# Designing a minibinder against glycine cleavage system H protein

This site on the glycine cleavage system H protein from Rhodospirillales sets acidic side chains beside exposed hydrophobic ones, largely on beta strands. The chemical problem is to cover the greasy surface without stripping water from carboxylates that then have no partner. All structures and binding effects described here are computed, and none has been measured.

Target sequence: MAELFYTQEHQWISIENTVGTVGITDFAQKQLGDLVFVECPEVQKLYYKNEEVAVVESSKAASEVYMPVDGIILEINLILEAKPSLINSDPEGKGWIFRTKISNITDLRQLMDLKNYKSFLEESN

Starting binder, 87 residues: SARMSPAEVEELRALLRELFLRYHRAVDAGRATDREFVREMRAELARAVRRLPGEDREELERILREGKDDVGAILRRMMKLVRRRAQ

Predicted structure:
């Protein structure tokens, strides 16, 4: 399994070569509750770091998903259209939202590893 | 011919979230295409949409007509519109 990196906005990214798979963390989906709708990004579109790239809606709230690195969207998880609850059941695996071609791999240096993300969660809670 | 107010947007959004939950439960139970379920969901949406102002009402009514019996598609398209109005 590829190592996951994390943002302060509770996205994760796993990297294989220059392709990143992106979703929201287990912490984020617990805070949101039952997801009912996901708006995925446009395939073949360039998004810049911190740009809104997707949206998740729960029964009570919405959360924007921000692009963790510059990249072009390669594919989206089509299962989420019919089964957004997959994010609740397997947020950091089968609940991935999109895959991106990473424009600059050095952008990953600014992301947290799991240890740092856990520390970040402890300080924030 | 005005657009939905912020209050109307949030009211419709809350209804859509509730209906999405009912829809997903129906999918899990294998009842999402039952005629009675589809009729009830469409009727509830039609009632909510009928009260809305001009241009947005017409677009939402069109979504309802074009979606026919595909409740999931109707809900997703309506949520996309609501989100555009909330931005």
């Amino acid at each position: 399994m590829a190592e996951l990196f994390y943002t302060q906005e509770h996205q994760w990214i796993s990297i294989e070569n220059t392709v990143g798979t992106v979703g929201i963390t287990d912490f984020a989906q617990k805070q949101l509750g039952d997801l009912v709708f996901v708006e995925c990004p446009e395939v073949q579109k360039l998004y810049y770091k911190n740009e809104e790239v997707a949206v998740v809606e729960s029964s009570k709230a919405a959360s924007e998903v921000y692009m963790p690195v510059d990249g072009i969207i390669l594919e989206i998880n089509l299962i989420l259209e019919a089964k957004p609850s997959l994010i609740n059941s397997d947020p950091e695996g089968k609940g991935w939202i999109f895959r991106t071609k990473i424009s600059n791999i050095t952008d990953l240096r600014q992301l947290m590893d799991l240890k740092n993300y856990k520390s970040f969660l402890e300080e924030s809670n | 011919s005005a657009r939905m107010s912020p209050a109307e947007v949030e009211e419709l959004r809350a209804l859509l979230r509730e209906l999405f939950l009912r829809y997903h439960r129906a999918v899990d139970a294998g009842r999402a295409t039952d005629r009675e379920f589809v009729r009830e969901m469409r009727a509830e949406l039609a009632r909510a949409v009928r009260r809305l102002p001009g241009e947005d009402r017409e677009e939402l009514e069109r979504i309802l007509r074009e979606g026919k019996d595909d409740v999931g598609a109707i809900l997703r398209r309506m949520m996309k519109l609501v989100r555009r109005r909330a931005q």

On binder helix 1, Arg13 and Arg17 pair with target Glu57, while Phe20, Leu21 and His24 gather around target Val36. On helix 4, Arg76, Met79 and Lys80 lie against target Phe37, and Arg83 reaches target Glu39 and Glu52. All mutations are in the binder, and each mutant is compared with the baseline, the best design so far.

## Arg13 to Lys, Arg17 to Leu

With Lys13 and Leu17, computed binding goes down sharply. Both arginines form salt bridges with target Glu57 in the baseline, and Arg17 also hydrogen-bonds to the target's Lys60 backbone. Leucine can do neither, which may be why no reliable pose emerges.

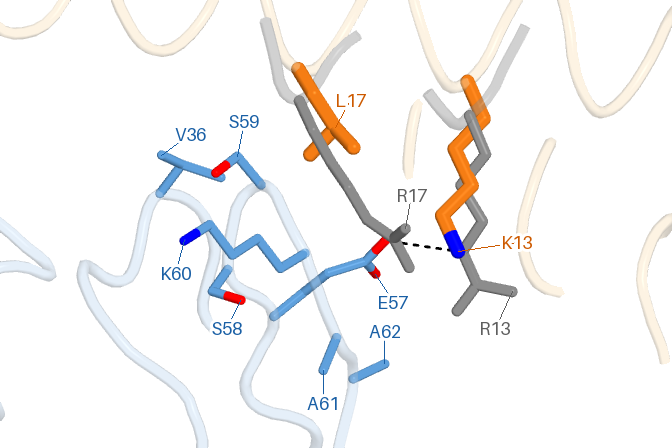
Arg13 to Lys and Arg17 to Leu, with old side chains gray, new ones orange, and target residues, including Glu57 and Lys60, blue. In every panel, a dashed line is a polar contact in that particular model; the text goes by what most predictions agree on, which may be fewer bonds.

## Arg13 to Ala, Arg17 to Lys

The mutant with Ala13 and Lys17 is far inferior by the score, and its placement is uncertain. A lone lysine seems a poor substitute for the arginines beside target Glu57.

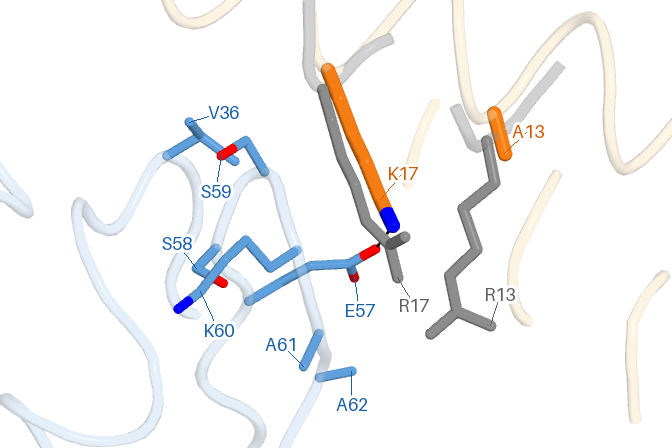
Arg13 to Ala and Arg17 to Lys beside target Glu57 through Ala62.

## Arg13 to Met, Arg83 to Val

Introducing Met13 and Val83 sends computed binding far down. Neither can replace the old salt bridges, from Arg13 to target Glu57 and from Arg83 to target Glu39 and Glu52. Lost charge pairing is a plausible cause, though the modelled complex is too doubtful to confirm it.

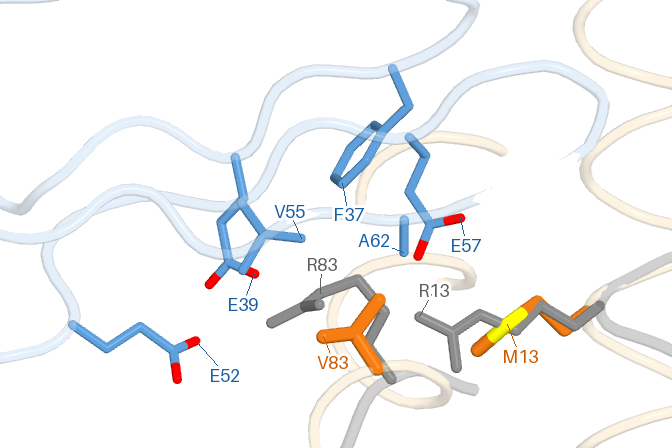
Arg13 to Met and Arg83 to Val near target Glu39, Glu52 and Glu57.

## Arg13 to Asn, His24 to Tyr

By the score, Asn13 with Tyr24 is inferior. Tyrosine preserves histidine's packing against target Val36 and Pro84 and its hydrogen bond to the Val36 backbone. Asn13, however, only grazes target Glu57, and binder Arg83 loses its bridge to target Glu52, suggesting an electrostatic cost.

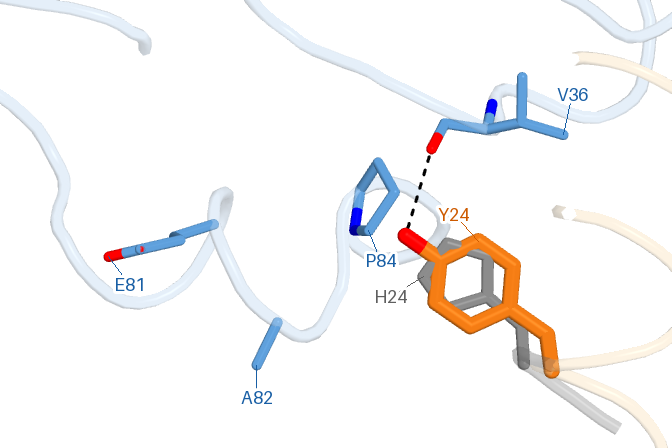
His24 to Tyr beside target Val36 and Pro84.

## Arg17 to Ser, Arg76 to His

Ser17 and His76 bring computed binding down steeply. Serine keeps only the contact with target Ser59, while histidine stays against target Phe37. The missing salt bridges to target Glu57 and Glu81 probably outweigh a new hydrogen bond from binder His24 to the target's Ala82 backbone.

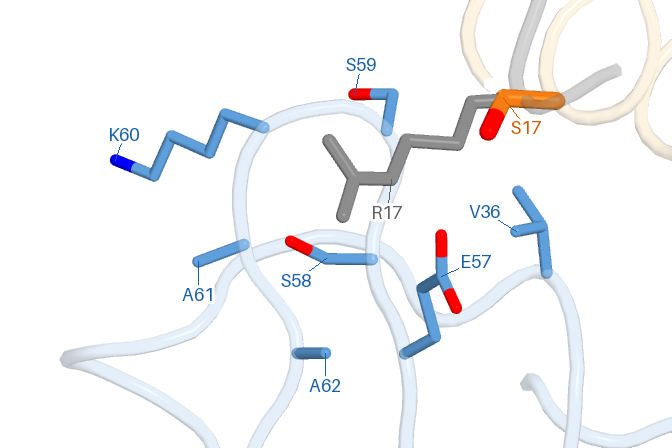
Arg17 to Ser near target Glu57, Ser59 and Lys60.

## Arg13 to Asn, Phe20 to Ile, Met79 to Val

Combining Asn13, Ile20 and Val79 gives a mutant far inferior by the score, with no dependable binding geometry. Besides losing a charge near target Glu57, it shrinks Phe20 and Met79, which may leave target Phe37 poorly covered.

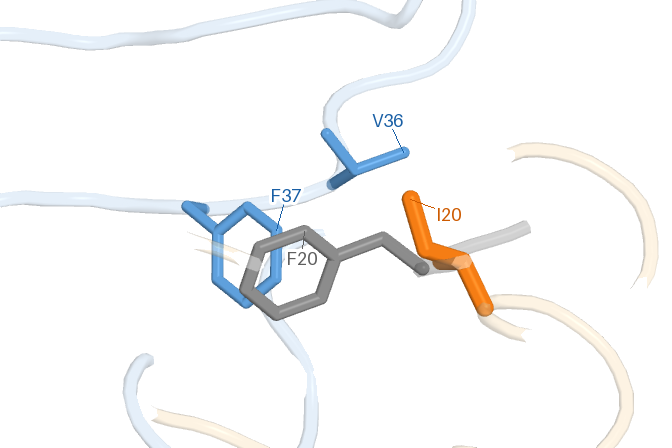
Phe20 to Ile beside target Val36 and Phe37.

## Arg17 to Tyr, Met79 to Ile

With Tyr17 and Ile79, computed binding falls a long way, and the pose is unresolved. Tyrosine lacks arginine's charge for target Glu57, and branched isoleucine may fit less easily than flexible methionine against target Phe37 and Glu57.

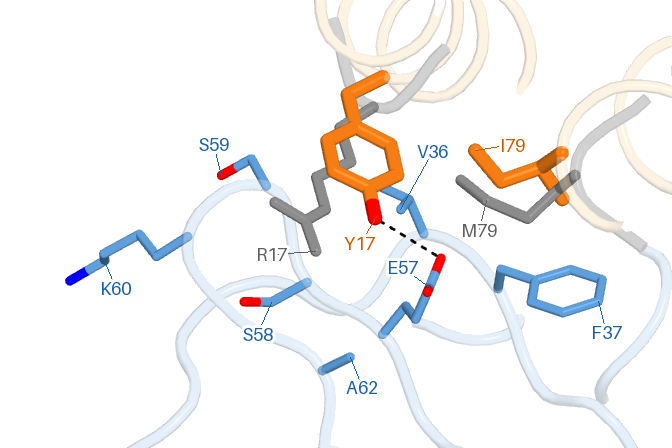
Arg17 to Tyr and Met79 to Ile near target Phe37, Glu57 and Ser59.

## Arg17 to Thr, Phe20 to Trp, Met79 to Asn

The Thr17, Trp20 and Asn79 mutant is greatly inferior by the score. It gives up a salt bridge to target Glu57, adds bulk where Phe20 meets target Val36, and makes a neighbor of target Phe37 polar. Any of these could contribute, and its new contacts cannot be trusted.

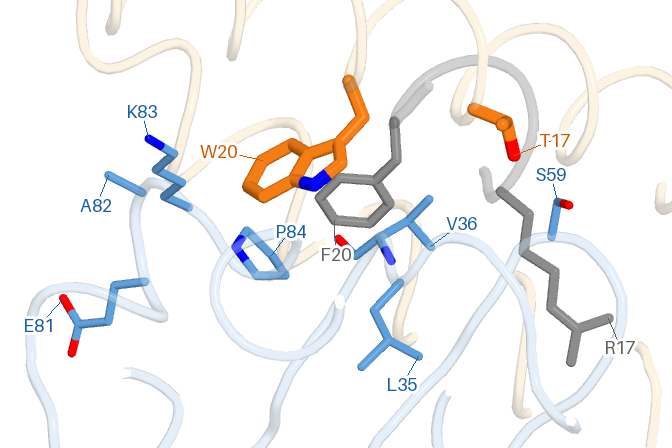
Phe20 to Trp and Arg17 to Thr near target Val36, Ser59 and Pro84.

## His24 to Phe, Gln87 to Arg

With Phe24 and Arg87, computed binding goes up. Phenylalanine gives up the hydrogen bond to the target's Val36 backbone but still rests against Val36 and Pro84, both hydrophobic. Arg87 forms a salt bridge with target Glu52, where glutamine has no lasting contact. Either mutation could supply the gain, and both enter the baseline.

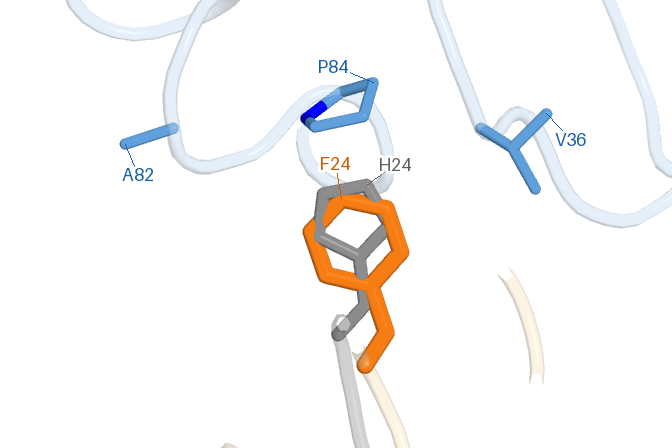
His24 to Phe beside target Val36, Ala82 and Pro84.

## Arg17 to Gln, Phe20 to Tyr, Lys80 to Arg

Gln17, Tyr20 and Arg80 together are far inferior to the new baseline by the score. No credible pose shows why. Neutral glutamine cannot keep the salt bridge to target Glu57, however, and tyrosine's hydroxyl may suit target Val36 and Phe37 poorly.

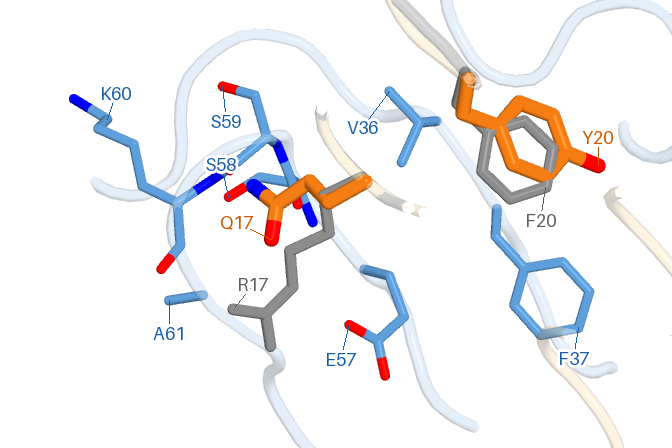
Arg17 to Gln and Phe20 to Tyr, overlaid on the baseline pose near target Val36, Phe37 and Glu57.

## Arg17 to Gly, Arg83 to Phe, Arg87 to Thr

Substituting Gly17, Phe83 and Thr87 drives computed binding far down and leaves the binder's position in doubt. Between them, the replaced arginines pair with target Glu39, Glu52 and Glu57, so the mutant probably loses charge complementarity across the acidic patch.

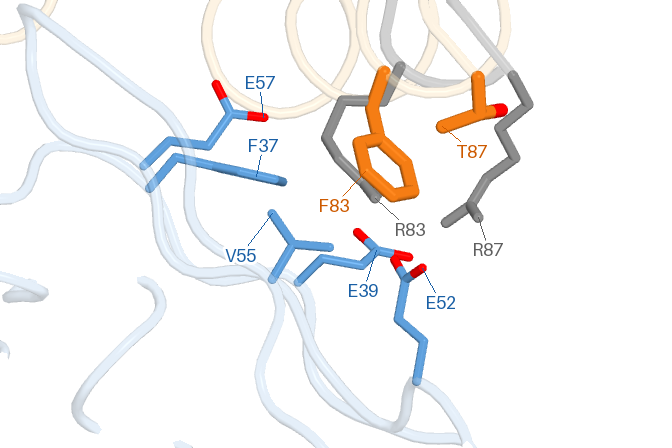
Arg83 to Phe and Arg87 to Thr near target Glu39, Glu52 and Glu57.

## Arg39 to Ala, Lys80 to Arg, Arg83 to His

The mutant carrying Ala39, Arg80 and His83 is superior by the score. His83 trades arginine's salt bridges with target Glu39, Glu52 and Glu57 for packing and hydrogen bonds with Glu39 and Glu57, while staying against target Phe37 and Val55. A compact polar ring may suit this border between acidic and hydrophobic surface.

Arg80 touches target Phe37 as lysine does, and binder position 39 has no persistent target contact before or after. The contributions cannot be separated, and all three mutations join the baseline.

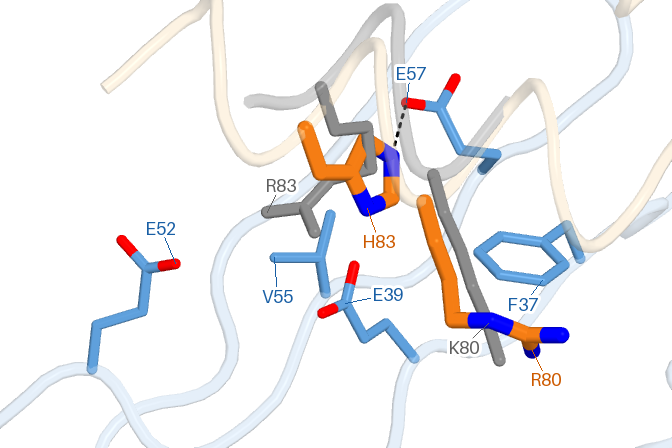
Arg83 to His and Lys80 to Arg near target Phe37, Glu39, Val55 and Glu57.

## Arg13 to His, Arg17 to Gly, His83 to Met

With His13, Gly17 and Met83, computed binding drops heavily, and no convincing complex is predicted. All three replaced residues make polar contacts with target Glu57, so that carboxylate may be left without good partners.

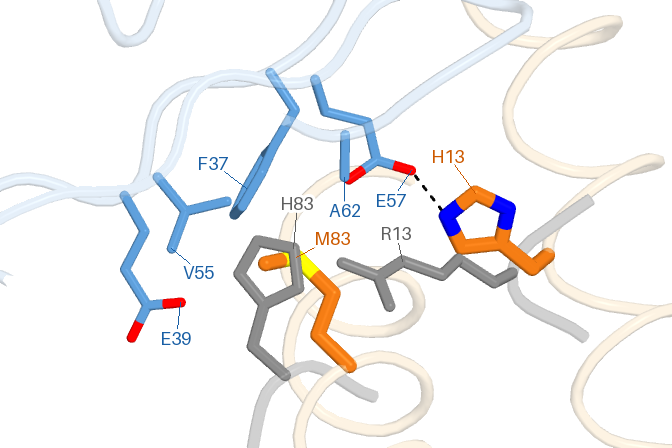
His83 to Met and Arg13 to His near target Glu39 and Glu57.

## Val9 to Ile, Phe24 to Tyr, Thr33 to Gly

Ile9, Tyr24 and Gly33 leave computed binding essentially unchanged, so the baseline stays. Tyrosine keeps the ring packing and restores the hydrogen bond to the target's Val36 backbone, while binder Arg87 gains a salt bridge to target Glu39. Binder positions 9 and 33 make no regular target contact in either design. The contacts do not explain the lack of a gain.

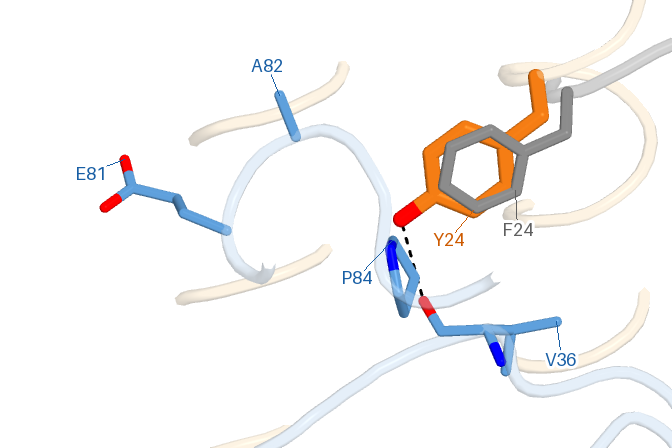
Phe24 to Tyr beside target Val36 and Pro84.

## Arg13 to Lys, Arg17 to Lys, Arg80 to Gly

By the score, the combination of Lys13, Lys17 and Gly80 is far inferior. Both lysines still form salt bridges with target Glu57, so keeping those pairs is not sufficient. Gly80 hardly reaches target Phe37, binder Arg76 exchanges its salt bridge with target Glu81 for a backbone hydrogen bond, and binder Met79 leaves Glu57. Thinner packing or the loss of arginine's broad hydrogen-bonding group may be responsible, despite a new bridge from binder Arg87 to target Glu39.

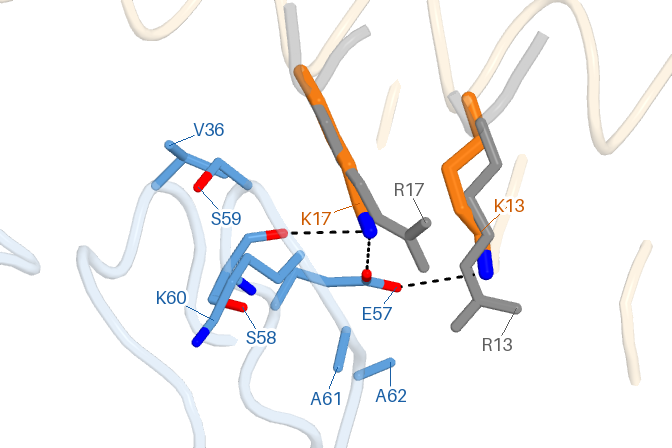
Arg13 to Lys and Arg17 to Lys near target Glu57, Ser58 and Ser59.

## Arg17 to Ala, Arg87 to Asn

Ala17 with Asn87 takes computed binding far down, and the binder cannot be placed reliably. The likely cause is the removal of salt bridges to target Glu57 and Glu52, along with Arg17's packing against the target loop from Ser59 to Ala61.

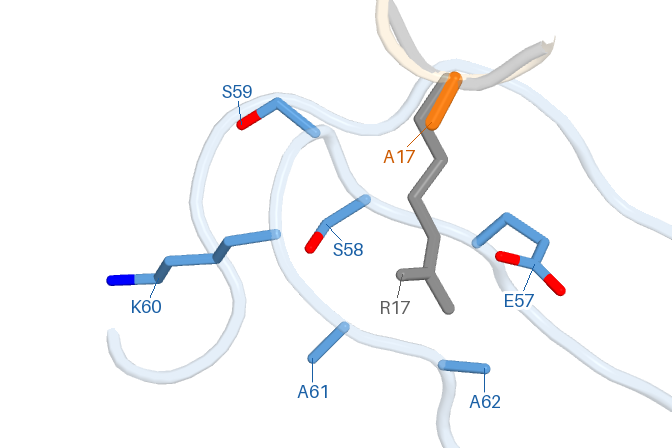
Arg17 to Ala, overlaid on the baseline pose beside target Glu57 through Ala62.

## What the predictions favor

The best design carries His24 to Phe, Arg39 to Ala, Lys80 to Arg, Arg83 to His and Gln87 to Arg. It is far superior to the start by the score, and its interface is predicted with confidence.

Best design: SARMSPAEVEELRALLRELFLRYFRAVDAGRATDREFVAEMRAELARAVRRLPGEDREELERILREGKDDVGAILRRMMRLVHRRAR

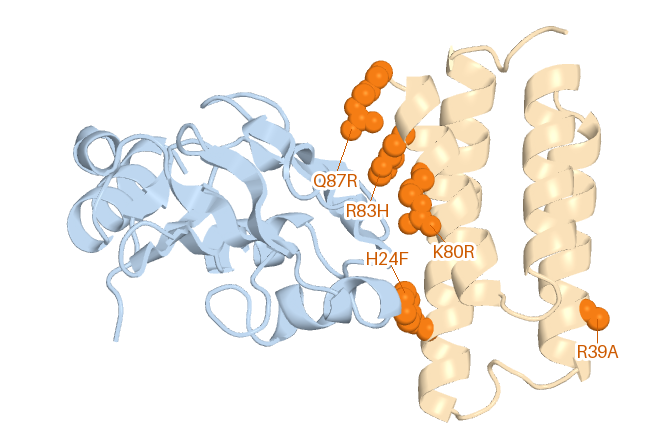
The whole complex, with the target pale blue, the binder pale orange, and side chains that differ from the start as orange spheres.

The predictions favor a hydrophobic center edged with partners for the target's glutamates. Binder Phe20, Leu21 and Phe24 cover target Val36, while Phe20, Met79 and the long side chains of Arg76 and Arg80 surround target Phe37. At binder position 24, phenylalanine or tyrosine appears suitable, and the backbone hydrogen bond seems optional.

Around this center, they favor binder Arg13 and Arg17 at target Glu57, Arg76 at target Glu81, and Arg87 at target Glu52. With Arg87 present, binder position 83 accepts a histidine that hydrogen-bonds to target Glu39 and Glu57.

The clearest thing to avoid is replacing binder Arg13 or Arg17. Every mutant that does so has lower computed binding, even with lysine, although neither position is ever changed alone. More tentatively, since those arginines change in the same mutants, the predictions discourage shrinking the side chains around target Phe37 or making the hydrophobic center more polar.